Interviewer: What is the target?

Designer: It is 3-dehydroquinate dehydratase from Actinomycetota, an enzyme of the shikimate pathway. The binder is a nanobody.

Interviewer: Here are the starting sequences, each numbered sequentially rather than by an antibody scheme.

Target: MNDNSILLAHGPNLNTLGTREPKIYGSTSLGEIETAVRVLGAELGLQVDTLQSNSESVLVQEVQRAKGRYDAIILNAGALTHYSFALGDALAYYGGLVVEVHMTNVYARENWRHLSVVAPHAKGSIVGFGAVGYELAVRAVKQFLSNSL

Nanobody: QVQLVESGGGLVQAGGSLRLSCAVSGRTLDIQFNGWFRQAPGKEREFVAGISVNGGGTYVADSAKGRFTISRDNAKNSVYLQMDSLKPEDTALYYCAASDVDFGKRSRRADLYDYWGQGTQVTVSS

Where is the site?

Designer: It spans a target strand running from Q47 to S53, the adjoining helix with V58, Q61, E62 and R65, and nearby R38, R69 and Y70. The nanobody approaches with CDR1 and CDR3. All structures and effects on binding here are a model's predictions, presumably reasonable but unmeasured.

Interviewer: What does F33→T do in the nanobody's CDR1?

Designer: F33 has no lasting contact with the target. The change gives a predicted gain and enters the parent sequence, on which later mutants build. Threonine makes no steady contact either, but binder R27 now rests on target V58, and binder D100 meets target Q61 and E62. The effect is probably indirect, through how the loops settle.

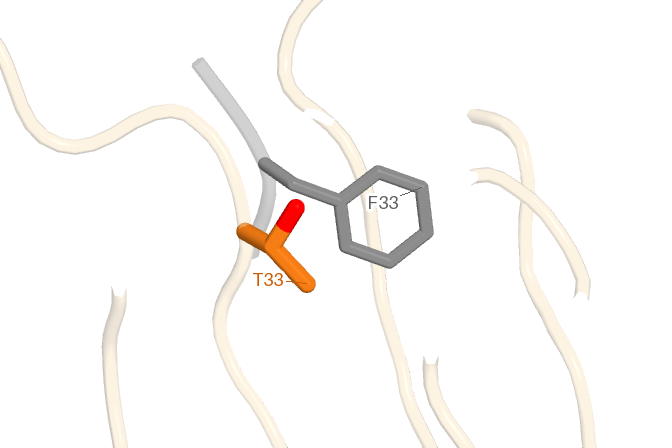
F33→T has no target residue near enough to draw; close-ups show old side chains in gray, new ones in orange and target residues in blue. Each close-up shows one of several predicted models, with close polar atoms joined by dashes; the text follows the consensus of the predictions, so the two can differ.

Interviewer: And V101→M + G104→E, in CDR3?

Designer: V101 lies against the target's D49 and E62, while G104 grazes its R38. The predicted loss is large, and the model cannot place the nanobody reliably. Methionine may be too long, or the loop may need glycine's flexibility.

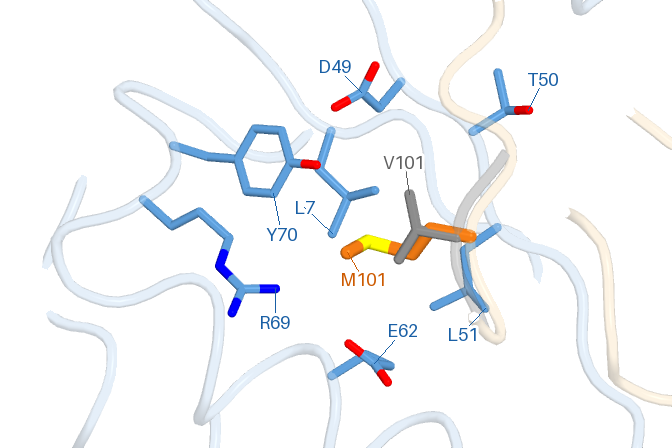
V101→M is shown with target L7, D49, L51 and E62.

Interviewer: What about D102→L + R109→Y?

Designer: In CDR3, D102 forms a salt bridge and a backbone hydrogen bond with target R38, and pairs backbone to backbone with target T50. R109 bridges to target D3. This brings a large predicted loss, with no trustworthy pose. Removing both charge pairs may be responsible, but their shares are unknown.

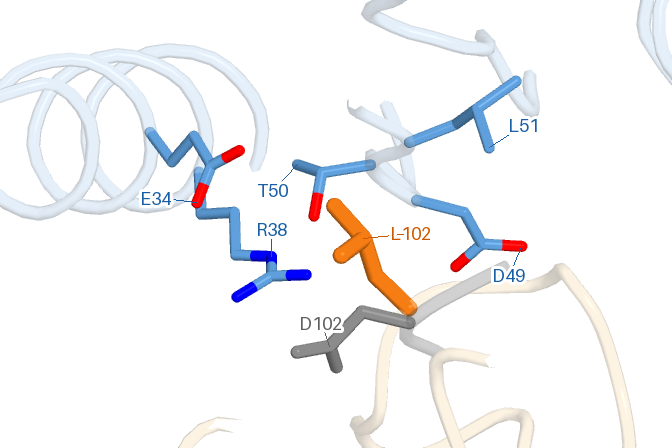
D102→L is laid onto the earlier pose, near target R38 and T50.

Interviewer: How does D102→N + D114→A fare?

Designer: D102 holds target R38 and T50. D114, also in CDR3, forms salt bridges with target R65 and R69 but sits near the like-charged E62. The result is a predicted gain, and both changes carry forward. N102 keeps the T50 pairing, A114 rests on R65, and the backbone of binder D111 now bonds to R65 and R69. Relieving repulsion from E62 may outweigh the lost bridges, though neither change appears alone.

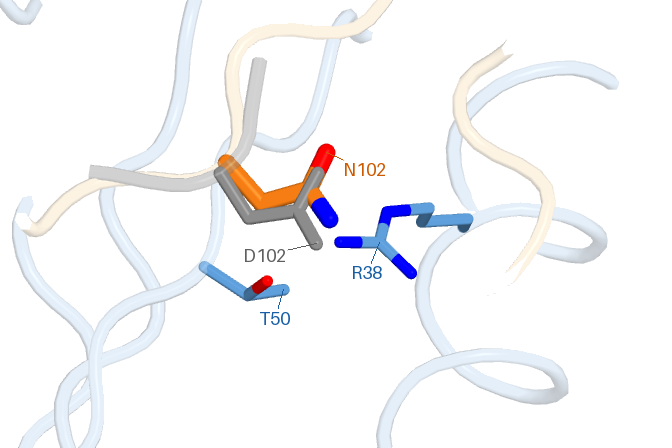
D102→N is shown with target R38 and T50.

Interviewer: What happens with F103→L?

Designer: This CDR3 ring lies against target D49. Predicted binding is essentially unchanged, so the parent sequence stays. Leucine only brushes target D49 and Y70, while binder D30 regains a hydrogen bond to target S53. The ring seems dispensable.

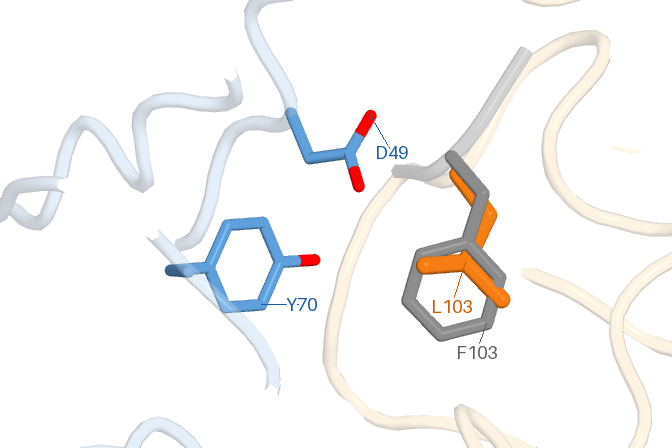
F103→L is shown with target D49 and Y70.

Interviewer: And L112→V, further along CDR3?

Designer: L112 leans on target R69, and its backbone bonds to target R65. A large loss is predicted. Valine keeps the bond but loses the packing on R69, and binder R106 no longer packs against target D49. The shorter side chain probably cannot reach the hydrocarbon stem of R69.

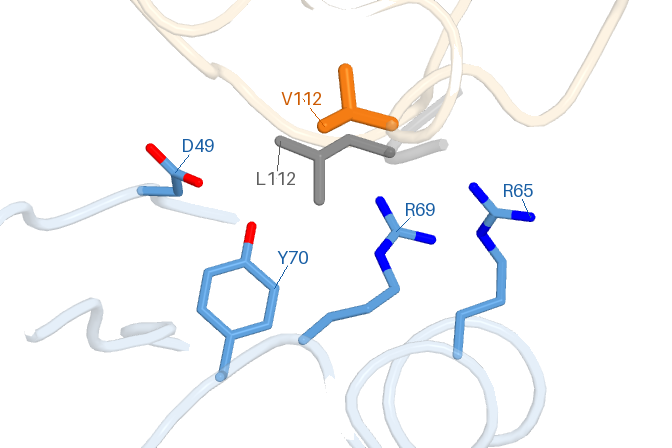
L112→V is shown with target R65, R69 and Y70.

Interviewer: What comes of K105→S + A114→P?

Designer: In CDR3, K105 skims target Q47 and A114 rests on target R65. The pair produces a large predicted loss. Serine has no steady partner. Proline still touches R65, but binder D111 loses its bond to that residue and binder L112 leaves target R69. Proline's rigid backbone may distort this stretch, although serine could contribute.

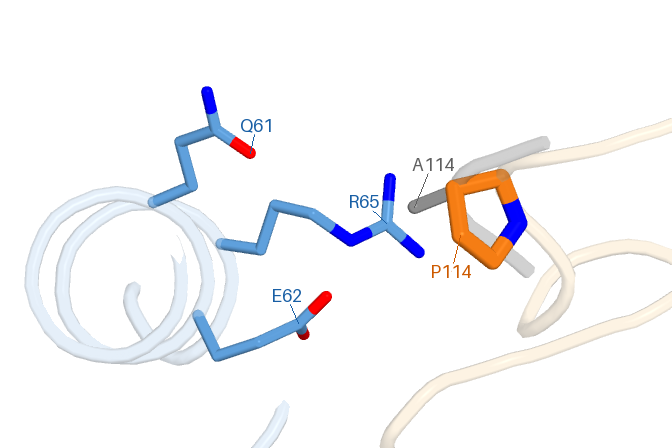
A114→P is shown with target Q61, E62 and R65.

Interviewer: How about N102→S + K105→H + A114→Q?

Designer: The old residues pair with target T50, skim Q47 and rest on R65, respectively. The mutant suffers a large predicted loss. Serine keeps T50 and adds hydrogen bonds to target R38, histidine still skims Q47, and glutamine bonds to target E62. However, the backbones of binder D111 and Y113 both release R65, which may cost more than the new bonds repay.

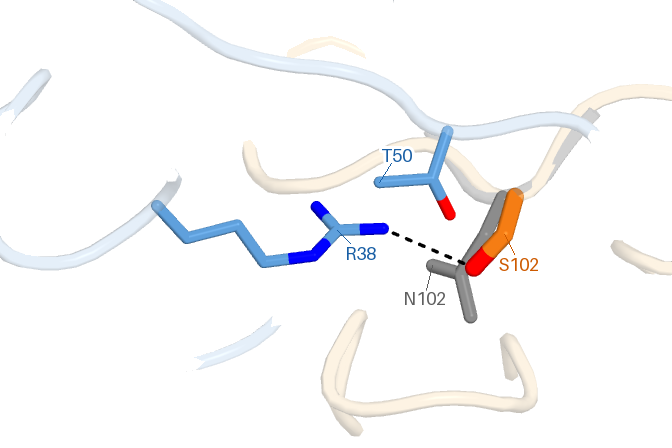
N102→S is shown with target R38 and T50.

Interviewer: And N54→S + F103→P?

Designer: N54, in CDR2, has no regular target partner, and F103 lies on target D49. The prediction is a large loss. The pose moves: proline's backbone bonds to target R38, and binder V101 leaves target L7 and L51. Since leucine is tolerated at 103, a backbone constraint from proline is plausible, but S54, still without contacts, cannot be ruled out.

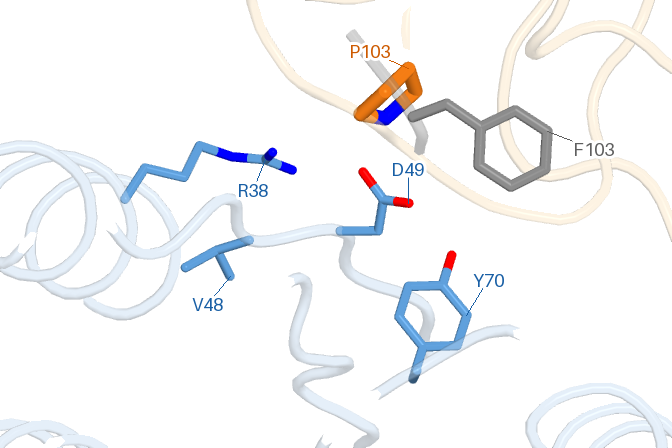
F103→P is shown with target R38, D49 and Y70.

Interviewer: What does R27→K do?

Designer: R27 reaches from CDR1 to target V58. Although the charge is preserved, the predicted loss is large. Lysine finds no stable contact. Losing V58 may matter in this setting, but the contacts hardly explain so big a drop.

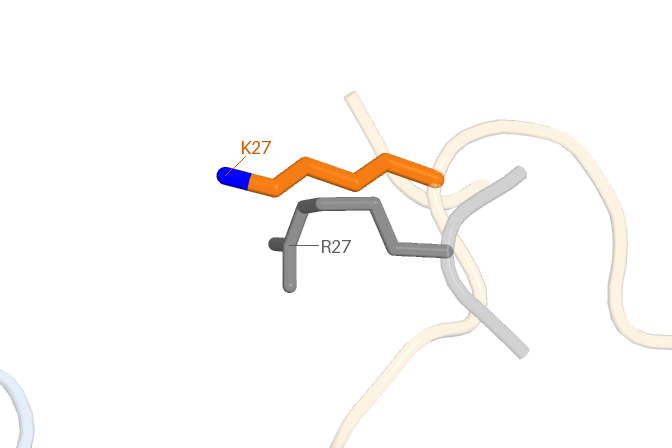
R27→K is shown with the old binder laid onto the new pose and no target residue close enough to draw.

Interviewer: What about D100→F + F103→L + R108→G, all in CDR3?

Designer: D100 touches target V58 and sits near the like-charged E62. F103 lies on target D49, and R108 has no steady partner. Together they yield a predicted gain, and all three join the parent sequence. F100 spreads over target V58, Q61 and E62, L103 packs against D49, and G108 makes no lasting contact. In CDR1, R27 bonds to target S55 and D30 to target S53. Trading a repelled charge for a broad ring is a likely reason, since leucine alone was neutral, but glycine's share is unknown.

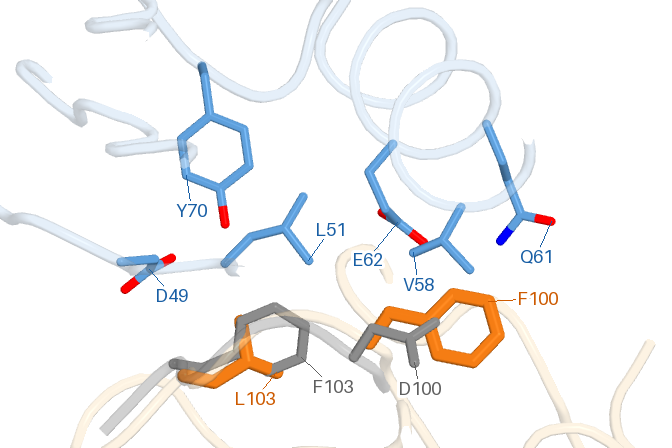
D100→F + F103→L is shown with target D49, V58, Q61 and E62.

Interviewer: And Y115→T, at the end of CDR3?

Designer: Y115 hydrogen-bonds to target Q61. Here there is a predicted loss. Threonine also has a hydroxyl but makes no steady contact, presumably because it is too short.

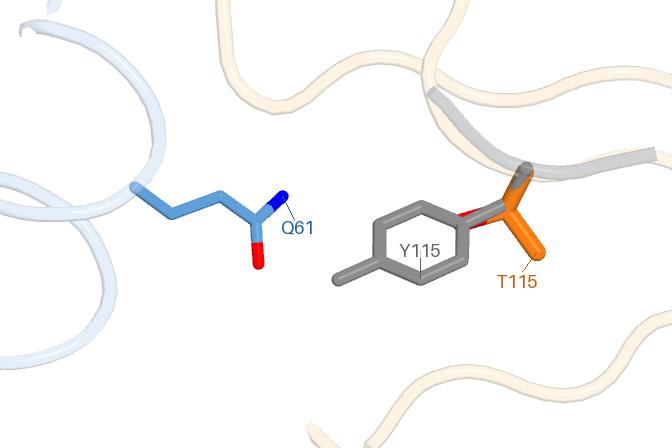
Y115→T is shown with target Q61.

Interviewer: How does R106→I + L112→F + A114→P turn out?

Designer: In CDR3, R106 lies along target Q47 and D49, forming a salt bridge with the latter. L112 covers target R69 and Y70, and A114 touches R65. The combination leads to a large predicted loss. Isoleucine retains only Q47, whereas phenylalanine and proline keep the old contacts, phenylalanine adding a backbone bond to R65. The missing bridge is a suspect, as is proline, which has now appeared at 114 in two losing mutants.

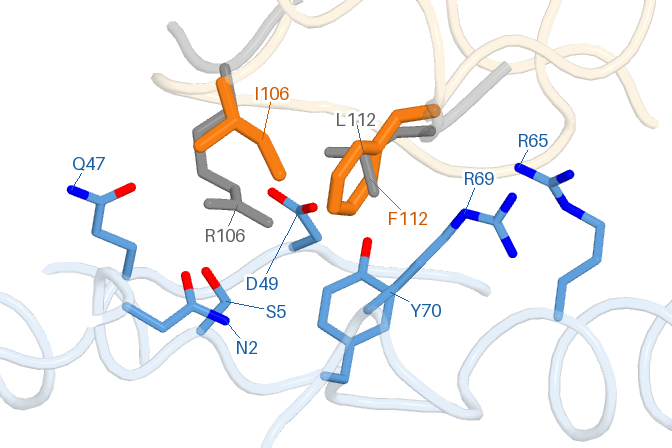
R106→I + L112→F is shown with target Q47, D49, R69 and Y70.

Interviewer: What about R27→K + D111→L?

Designer: R27 now bonds to target S55 and touches V58, while the backbone of D111 holds target R65 and R69. Predicted binding stays level, and the parent sequence stands. Lysine keeps V58 this time, leucine preserves both backbone bonds and leans on R69, and binder Q1 bonds to target S57 and Q61. Lysine's cost apparently depends on its surroundings, or leucine offsets it.

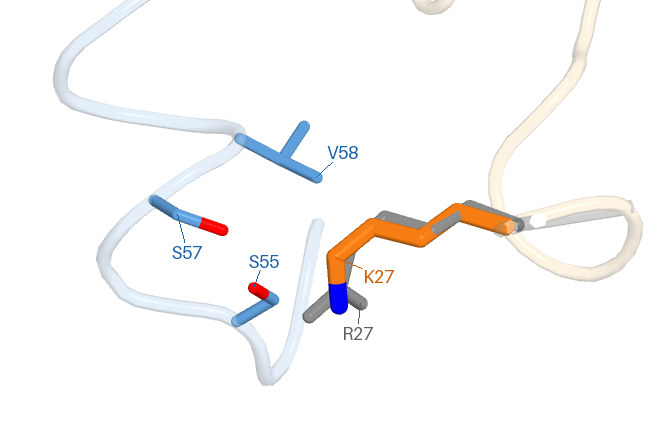
R27→K is shown with target S55, S57 and V58.

Interviewer: And K105→N + R109→K + D111→Y?

Designer: K105 and R109 just brush target Q47 and N2, and D111 holds R65 and R69. No real difference is predicted, so none is kept. Asparagine still brushes Q47, and lysine bridges to target D3. Tyrosine keeps the R69 bond and packs there, while binder L112 takes over the bond to R65. Position 111 probably tolerates variety because it bonds through its backbone.

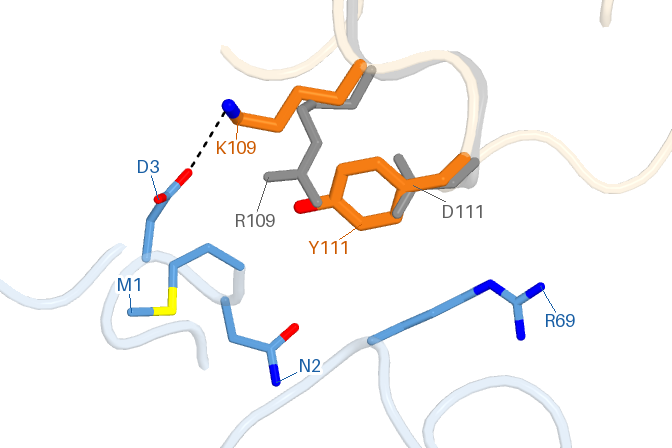
R109→K + D111→Y is shown with target N2, D3 and R69.

Interviewer: Which design is best overall?

Designer: The one carrying F33→T + D100→F + D102→N + F103→L + R108→G + D114→A. It shows a large predicted gain over the start, with a confidently modelled interface.

Its sequence is: QVQLVESGGGLVQAGGSLRLSCAVSGRTLDIQTNGWFRQAPGKEREFVAGISVNGGGTYVADSAKGRFTISRDNAKNSVYLQMDSLKPEDTALYYCAASFVNLGKRSGRADLYAYWGQGTQVTVSS

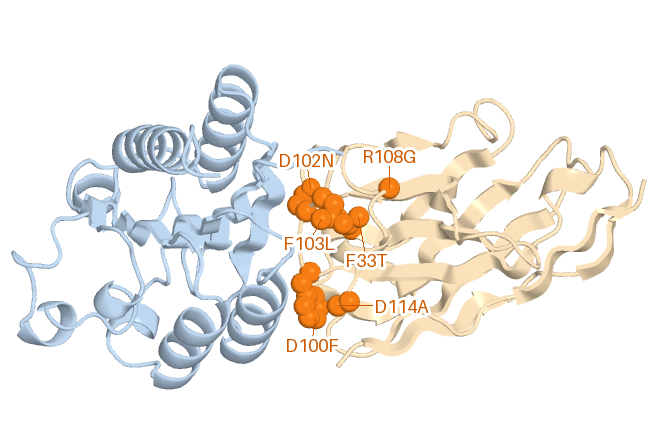
The final complex shows the target in pale blue, the binder in pale orange and the changed side chains as orange spheres.

Interviewer: What does this target want from a binder?

Designer: The predictions favor a CDR3 that grips both strand and helix. Along the strand, that means valine at 101 against target L7 and D49, asparagine at 102 with its backbone paired to T50, leucine or phenylalanine at 103, and arginine at 106 facing D49. Along the helix and beyond, they favor an aromatic ring at 100 over target V58, Q61 and E62, leucine at 112 reaching R69 and Y70, a small neutral residue at 114, and tyrosine at 115 for Q61. The backbone from 111 to 113 should stay bonded to target R65 and R69. In CDR1, R27 and D30 supply hydrogen bonds to target S55 and S53, with threonine favored at 33.

The predictions argue against shortening 112 or 115, or replacing R27 with lysine alone. More tentatively, because the evidence comes from combined changes, they disfavor acidic side chains near target E62 and proline at 103 or 114.